The target is a carboxypeptidase regulatory-like domain-containing protein from Planctomycetaceae.

Target sequence: MKSLLFITSVFLGLNLSGCGSEATGPERVIVTGSVTFDGKPVSQGEIWFIPAAGREAPQAGAIIKEGQYRVENKGGVPIGACQVKITAERPQEEVKIVSDGGPEEIPTTQYLPPRFNEKTELTTDIQSGSDPVRKDFDLKS

Starting antibody Fv, with VH and VL each numbered sequentially: VH: QVQLQQWGAGLLKPSETLSLTCAVYGGSFSGYYWSWIRQPPGKGLEWIGEINDSGRTNYNPSLKSRVTMSVDTSKNQFSLKVSSVTAADTAVYFCARESESDYYMDVWGKGTTVTVSS VL: QSVLTQPPSASGTPGQRVSISCSGSSSNIEFSMVWWYQQLPGTAPKLLIFNNNKRPSGVPDRFSGSKSGTSASLAISGLRSEDEADYYCAALRLSSDSLVFGTGTKVTVL

Every structure here is computed, and every effect reflects a score of the predicted interface rather than a measurement.

## Variant 1: VH S101G and VL D97E

We begin with two replacements, VH S101G in CDR-H3 and VL D97E in CDR-L3, and the pair is predicted to bind better than the start. VH Gly101 keeps serine's backbone hydrogen bond to target Arg28, which needs no side chain. VL Asp97 hydrogen-bonds to target Asn73, whereas the longer glutamate only grazes it. The pose also shifts, bringing VH Glu100 against target Thr24 and Gly25. We cannot credit either replacement alone, and both enter the running best.

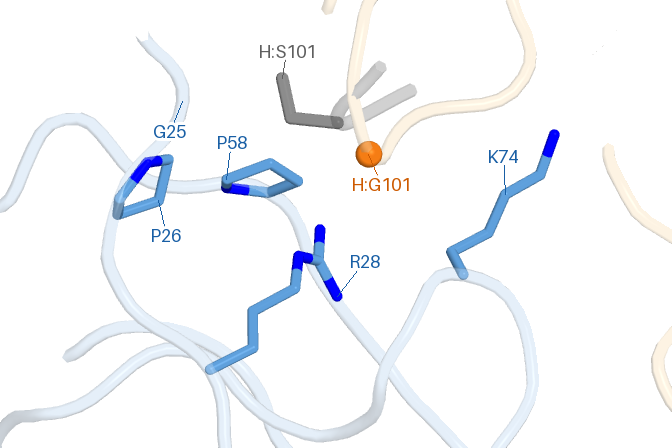
VH S101G, with the old side chain in gray, the new residue in orange, and target Gly25, Pro26, Arg28, Pro58 and Lys74 in blue. These views use one predicted model apiece and draw its polar contacts as dashes; a bond that most other predictions lack is treated as absent in the text.

## Variant 2: VH Y32H

With VH Y32H in CDR-H1, computed binding stays about level. Neither ring makes a steady contact with the target in this pose, so there seems little to gain or lose. We keep tyrosine.

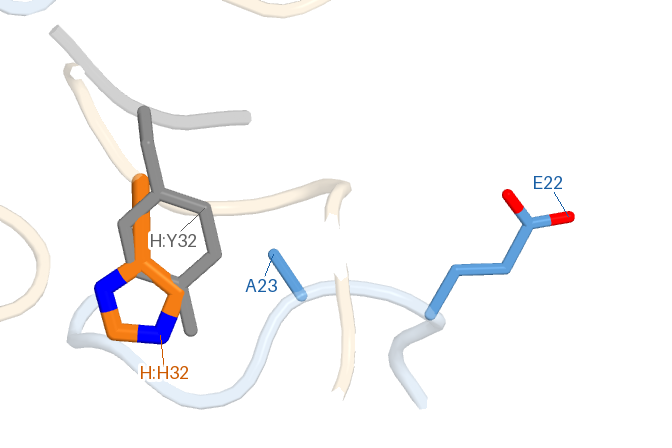
VH Y32H, shown with target Glu22 and Ala23.

## Variant 3: VH D102I

VH D102I, in CDR-H3, is predicted to bind far worse. The aspartate rests against target Pro58 and makes a backbone hydrogen bond to target Lys74. With isoleucine, the antibody cannot be placed reliably, so we have no new contacts to inspect. A branched, oily side chain may be a poor substitute for an acid near this lysine. Aspartate stays.

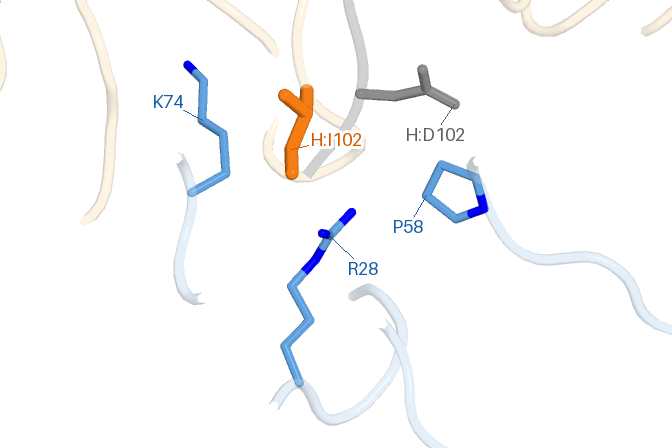
VH D102I, with target Arg28, Pro58 and Lys74.

## Variant 4: VL E30Y

Now we move to CDR-L1 for VL E30Y, and computed binding goes up sharply. The original glutamate sits close to target Glu118, putting two negative charges together. Tyrosine is neutral, and it both lies against that residue and hydrogen-bonds to it. The likely explanation is that a repulsion gives way to a compatible contact. VL Tyr30 joins the running best.

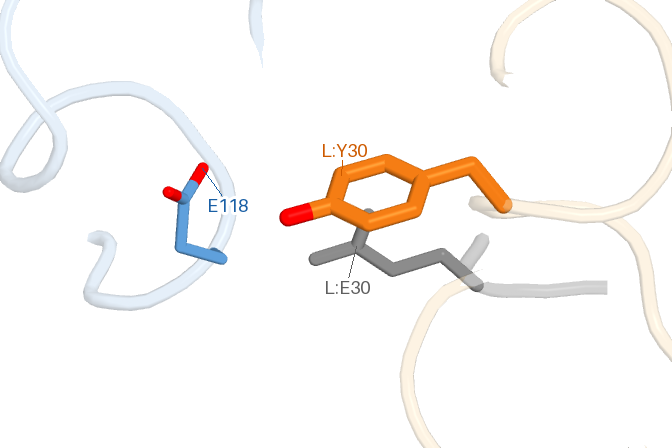
VL E30Y beside target Glu118.

## Variant 5: VH E100Y and VL M33Y

Together, VH E100Y in CDR-H3 and VL M33Y in CDR-L1 leave predicted binding about the same. VH Glu100 hydrogen-bonds to target Thr24 and Gly25; in a shifted pose, tyrosine trades those bonds for packing along target Ala23 to Gly25. VL Tyr33 touches target Gln59 as methionine does, and adds a backbone hydrogen bond. The effects may cancel or may each be small, and we carry neither forward.

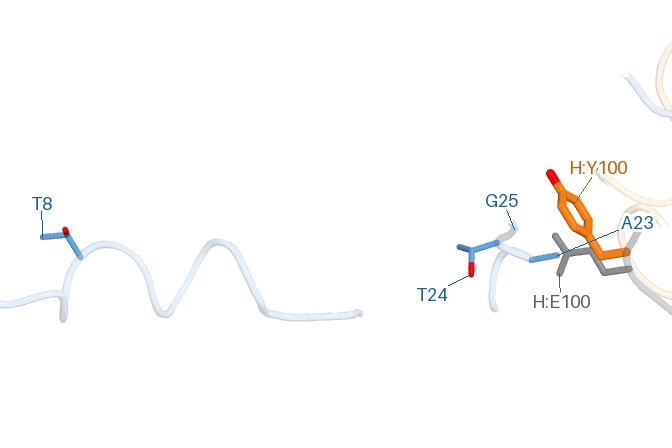
VH E100Y, with target Thr8, Ala23, Thr24 and Gly25.

## Variant 6: VH E100N

At the same CDR-H3 position, VH E100N is superior by the score. Asparagine gives up glutamate's hydrogen bonds and only brushes target Pro58 and the target loop around Glu22 to Pro26. The pose shifts, and VH Tyr32 settles against target Ala23. The direct contacts do not explain the gain, though a short, neutral side chain may let the surrounding loops sit more comfortably. We adopt VH Asn100.

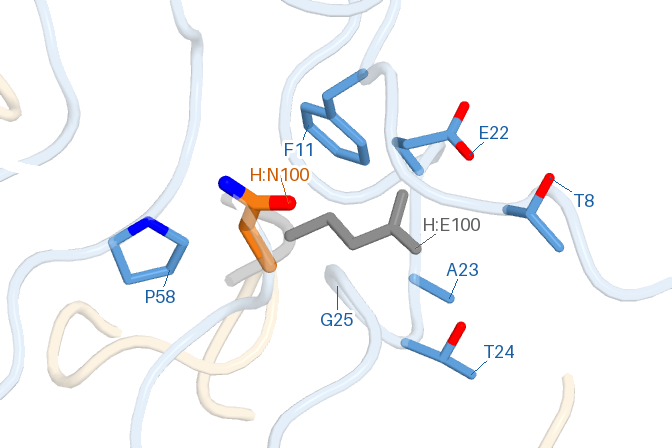
VH E100N, with target residues including Glu22, Ala23, Thr24, Gly25 and Pro58.

## Variant 7: VL F31R

VL F31R in CDR-L1 is expected neither to help nor to hurt. Phenylalanine lies against target Trp48, Lys85, Thr87 and Asn117, with a backbone hydrogen bond to target Gln59. Arginine keeps that bond and the Trp48 contact, hydrogen-bonds to Thr87 and forms a salt bridge with target Glu46. Those polar gains may be offset by lost packing, including that of VL Leu92 on target Trp48. The running best is unchanged.

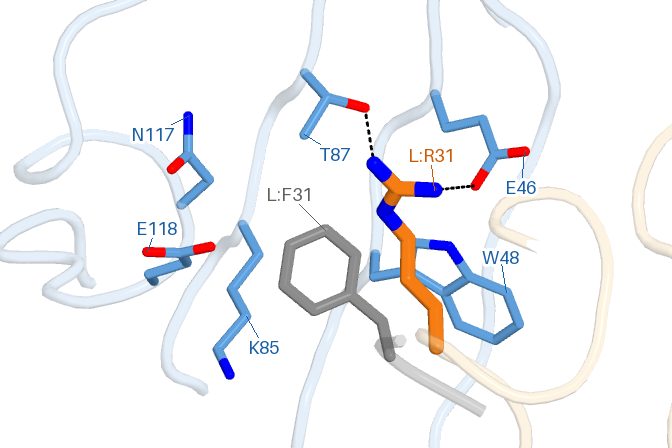
VL F31R among target Glu46, Trp48, Lys85, Thr87, Asn117 and Glu118.

## Variant 8: VL L94S

In CDR-L3, VL L94S comes out about even by the score. Leucine covers target Glu46, Trp48, Gly61 and Ala62, all on strands. Serine covers less, but still touches Trp48 and hydrogen-bonds to Glu46. Elsewhere, hydrogen bonds both form and break, so this looks like an exchange of comparable interactions. Leucine remains.

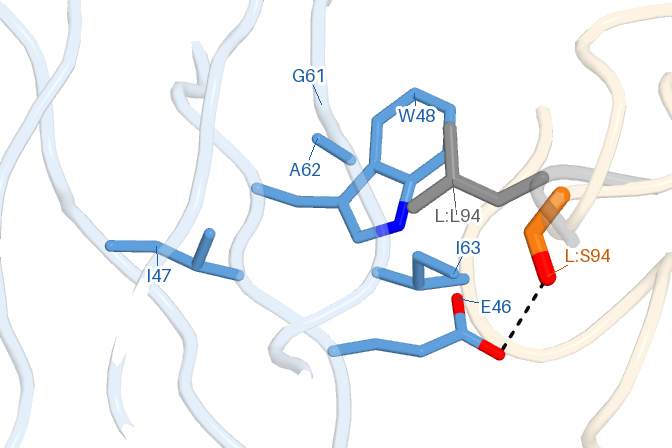
VL L94S, with target Glu46 to Trp48 and Gly61 to Ile63.

## Variant 9: VH D106H

Predicted binding is weaker with VH D106H, near the end of CDR-H3. Aspartate only skims target Gly20, and histidine finds no steady partner. The pose shifts, and VH Tyr32 leaves target Ala23 while other contacts form. The cost may therefore be indirect, perhaps through the shape of the loop's base. We retain aspartate.

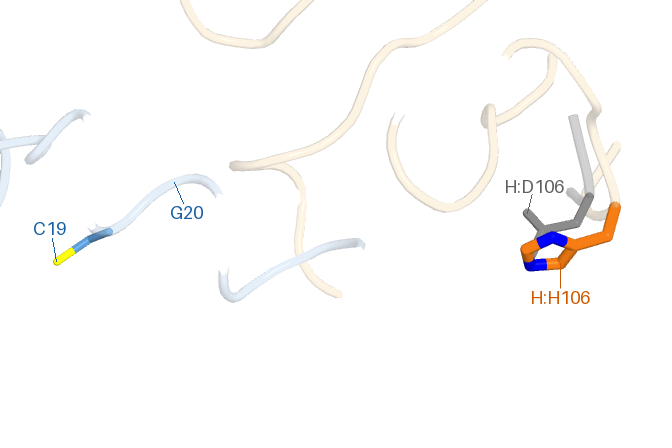
VH D106H, shown with target Cys19 and Gly20.

## Variant 10: VL F31S

Back in CDR-L1, VL F31S makes little difference to computed binding. Serine loses the ring's contacts with target Lys85, Thr87 and Asn117, but hydrogen-bonds to target Glu46. Notice what phenylalanine, arginine and serine share: each touches target Trp48 and makes the backbone bond to target Gln59. That may be why such different residues are tolerated. Phenylalanine stays in the running best.

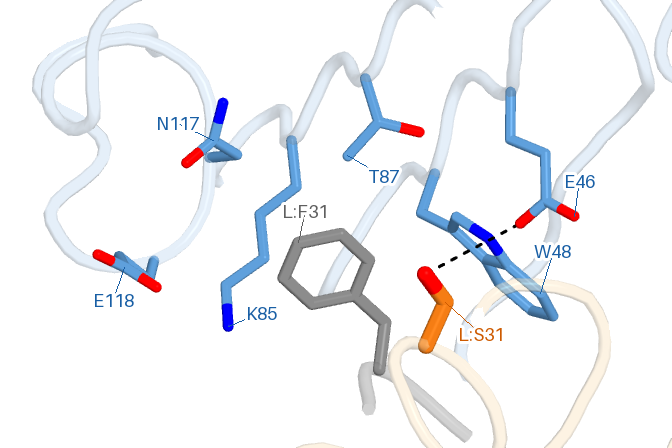
VL F31S, with target Glu46, Trp48, Lys85, Thr87, Asn117 and Glu118.

## Variant 11: VH E50D

VH E50D shortens an acid in CDR-H2, and the variant is predicted to bind about as well as the running best. Both side chains form a salt bridge with target Lys74, which suggests that this charge pair can accommodate a shorter reach. We continue with glutamate.

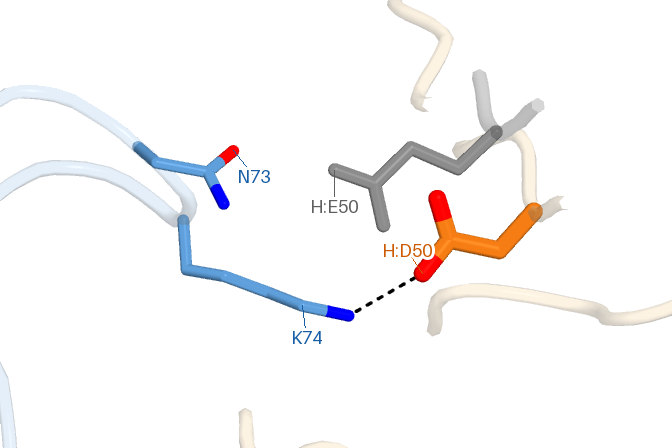
VH E50D beside target Asn73 and Lys74.

## Variant 12: VL Y30W

When VL Y30W enlarges the ring in CDR-L1, predicted binding holds steady. Tyrosine hydrogen-bonds to target Glu118 and rests against it, while tryptophan, in a shifted pose, hardly reaches it. This refines our reading of VL E30Y: removing the negative charge probably matters more than making that particular hydrogen bond. Tyrosine is kept.

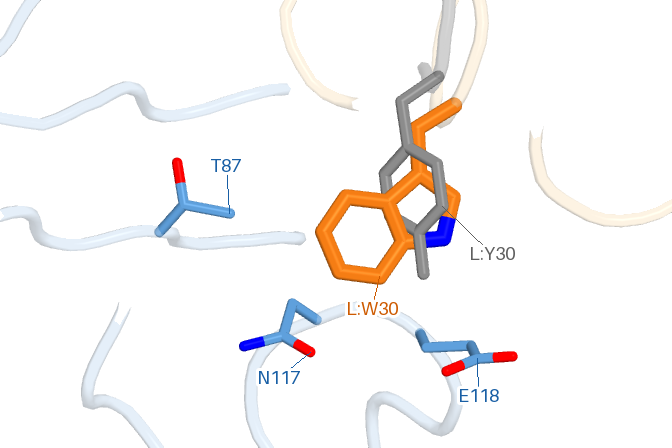
VL Y30W, with target Thr87, Asn117 and Glu118.

## Variant 13: VH Y33D and VL S27Y

Pairing VH Y33D in CDR-H1 with VL S27Y in CDR-L1 gives roughly a tie by the score. VH Asp33 exchanges tyrosine's packing against target Lys74 for a salt bridge. VL Ser27 scarcely meets target Glu46, whereas tyrosine reaches target Thr87, Glu89 and Gln110. The pose moves, and VL Leu92 comes off target Trp48. We cannot separate the two effects, and neither replacement is kept.

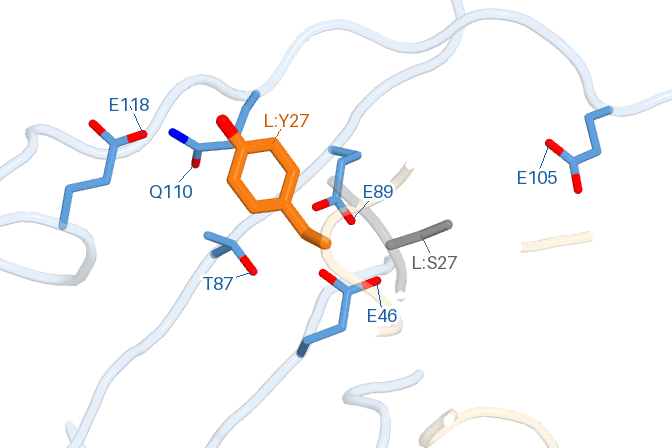
VL S27Y, with target residues including Glu46, Thr87, Glu89 and Gln110.

## Variant 14: VH N100M

With VH N100M in CDR-H3, computed binding goes down steeply. Where asparagine makes only glancing contacts, methionine presses against target Thr24. Meanwhile, VH Tyr32 loses target Ala23, and VL Leu92 loses target Trp48. Glutamate, tyrosine and methionine all lean on Thr24, and none of those designs matches the one with asparagine. A longer side chain may hinder the fit elsewhere, although the size of this drop is unexplained. Asparagine stays.

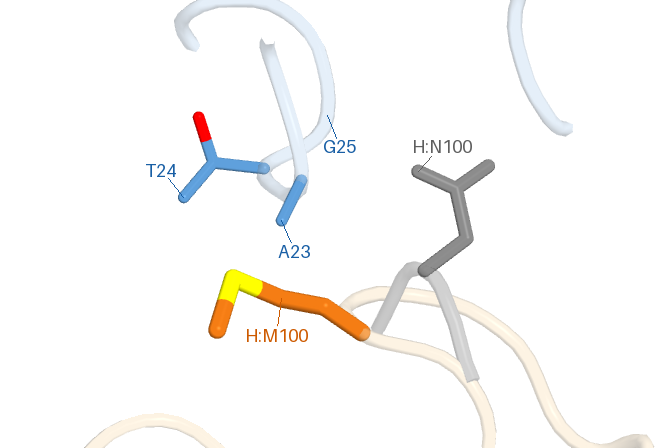
VH N100M, with the old binder laid onto the new pose beside target Ala23, Thr24 and Gly25.

## Variant 15: VH D102N

VH D102N turns a CDR-H3 acid into its amide and is expected to hurt. Asparagine preserves the contact with target Pro58 but loses the backbone hydrogen bond to target Lys74. Because the shapes are so similar, we can infer that the charge helps hold the loop in position. That also fits the larger loss with isoleucine, which matches neither charge nor shape. We keep aspartate.

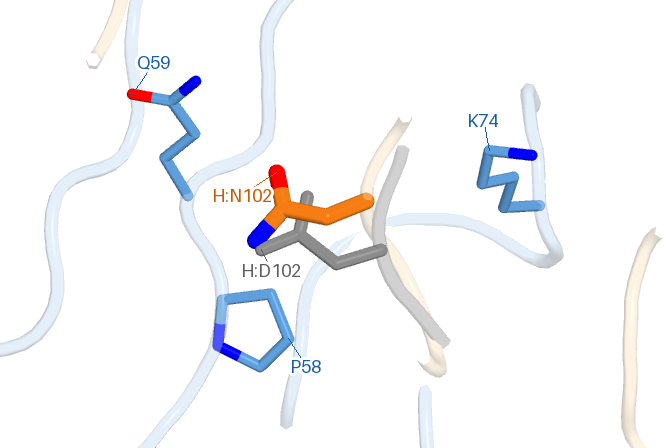
VH D102N, with target Pro58, Gln59 and Lys74.

## Variant 16: VH G101Q

Next door in CDR-H3, VH G101Q is inferior by the score. Glutamine keeps glycine's backbone bond to target Arg28, adds hydrogen bonds to Arg28 and the backbone of target Thr24, and touches target Gly25 and Pro58. But the pose shifts, and VH Asp102, VL Phe31 and VL Leu92 each lose packing. Making room for the side chain seems to cost more than its contacts return, so glycine remains.

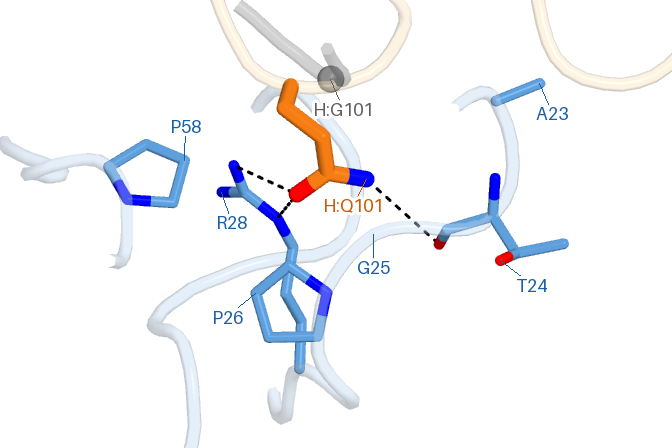
VH G101Q, with target Ala23 to Pro26, Arg28 and Pro58.

## Variant 17: VH E98R and VH Y103V

VH E98R and VH Y103V both fall in CDR-H3, and together they make predicted binding much weaker. In the running best, VH Glu98 forms a salt bridge with target Lys74, while VH Tyr103 lies against that lysine and hydrogen-bonds to target Asn73. The variant yields no dependable pose. Arginine could repel the lysine, and valine lacks tyrosine's reach and hydroxyl, but we cannot apportion the loss. Both replacements are dropped.

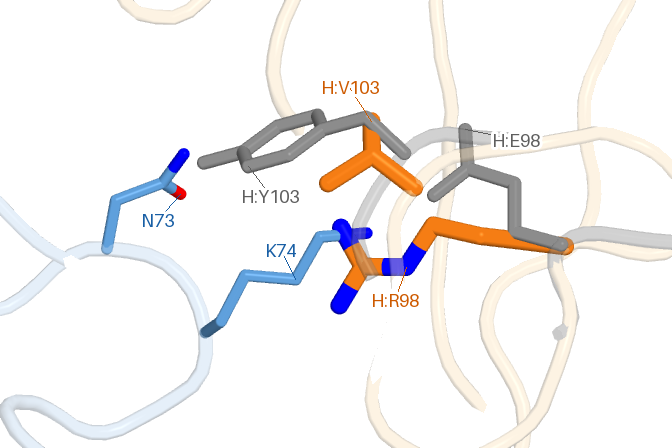
VH E98R and VH Y103V, with the variant laid onto the earlier design's pose beside target Asn73 and Lys74.

## What the predictions favor

The best design overall carries VH E100N, VH S101G, VL E30Y and VL D97E. It is predicted to bind far better than the start, with a confidently modelled interface.

Its sequence: VH: QVQLQQWGAGLLKPSETLSLTCAVYGGSFSGYYWSWIRQPPGKGLEWIGEINDSGRTNYNPSLKSRVTMSVDTSKNQFSLKVSSVTAADTAVYFCARESNGDYYMDVWGKGTTVTVSS VL: QSVLTQPPSASGTPGQRVSISCSGSSSNIYFSMVWWYQQLPGTAPKLLIFNNNKRPSGVPDRFSGSKSGTSASLAISGLRSEDEADYYCAALRLSSESLVFGTGTKVTVL

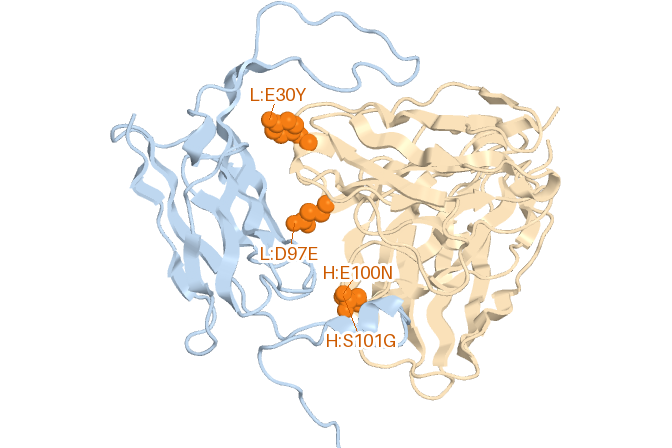
The whole final complex, with the target in pale blue, the binder in pale orange and the side chains that differ from the start as orange spheres.

So what does this target want? The predictions favor acids and aromatic rings around target Lys74. VH Glu50 and Glu98 supply salt bridges, VH Tyr33 and Tyr103 supply packing, and VH Asp102 adds a backbone hydrogen bond. Aspartate also serves at VH position 50, while VH position 102 prefers its acid even to the matching amide.

Facing the target loop from Glu22 to Arg28, they favor small, neutral residues, namely VH Asn100 and Gly101. Longer side chains there make more contacts without improving computed binding.

On VL, they favor an uncharged residue at position 30, opposite target Glu118, where tyrosine and tryptophan do about equally well. VL Phe31, Leu92 and Leu94 cover the patch around target Trp48, and positions 31 and 94 each tolerate a polar residue that engages target Glu46.

The predictions argue against an acid facing target Glu118, methionine at VH 100, glutamine at VH 101, giving up the aspartates at VH 102 or 106, and combining a positive charge at VH 98 with loss of the ring at VH 103.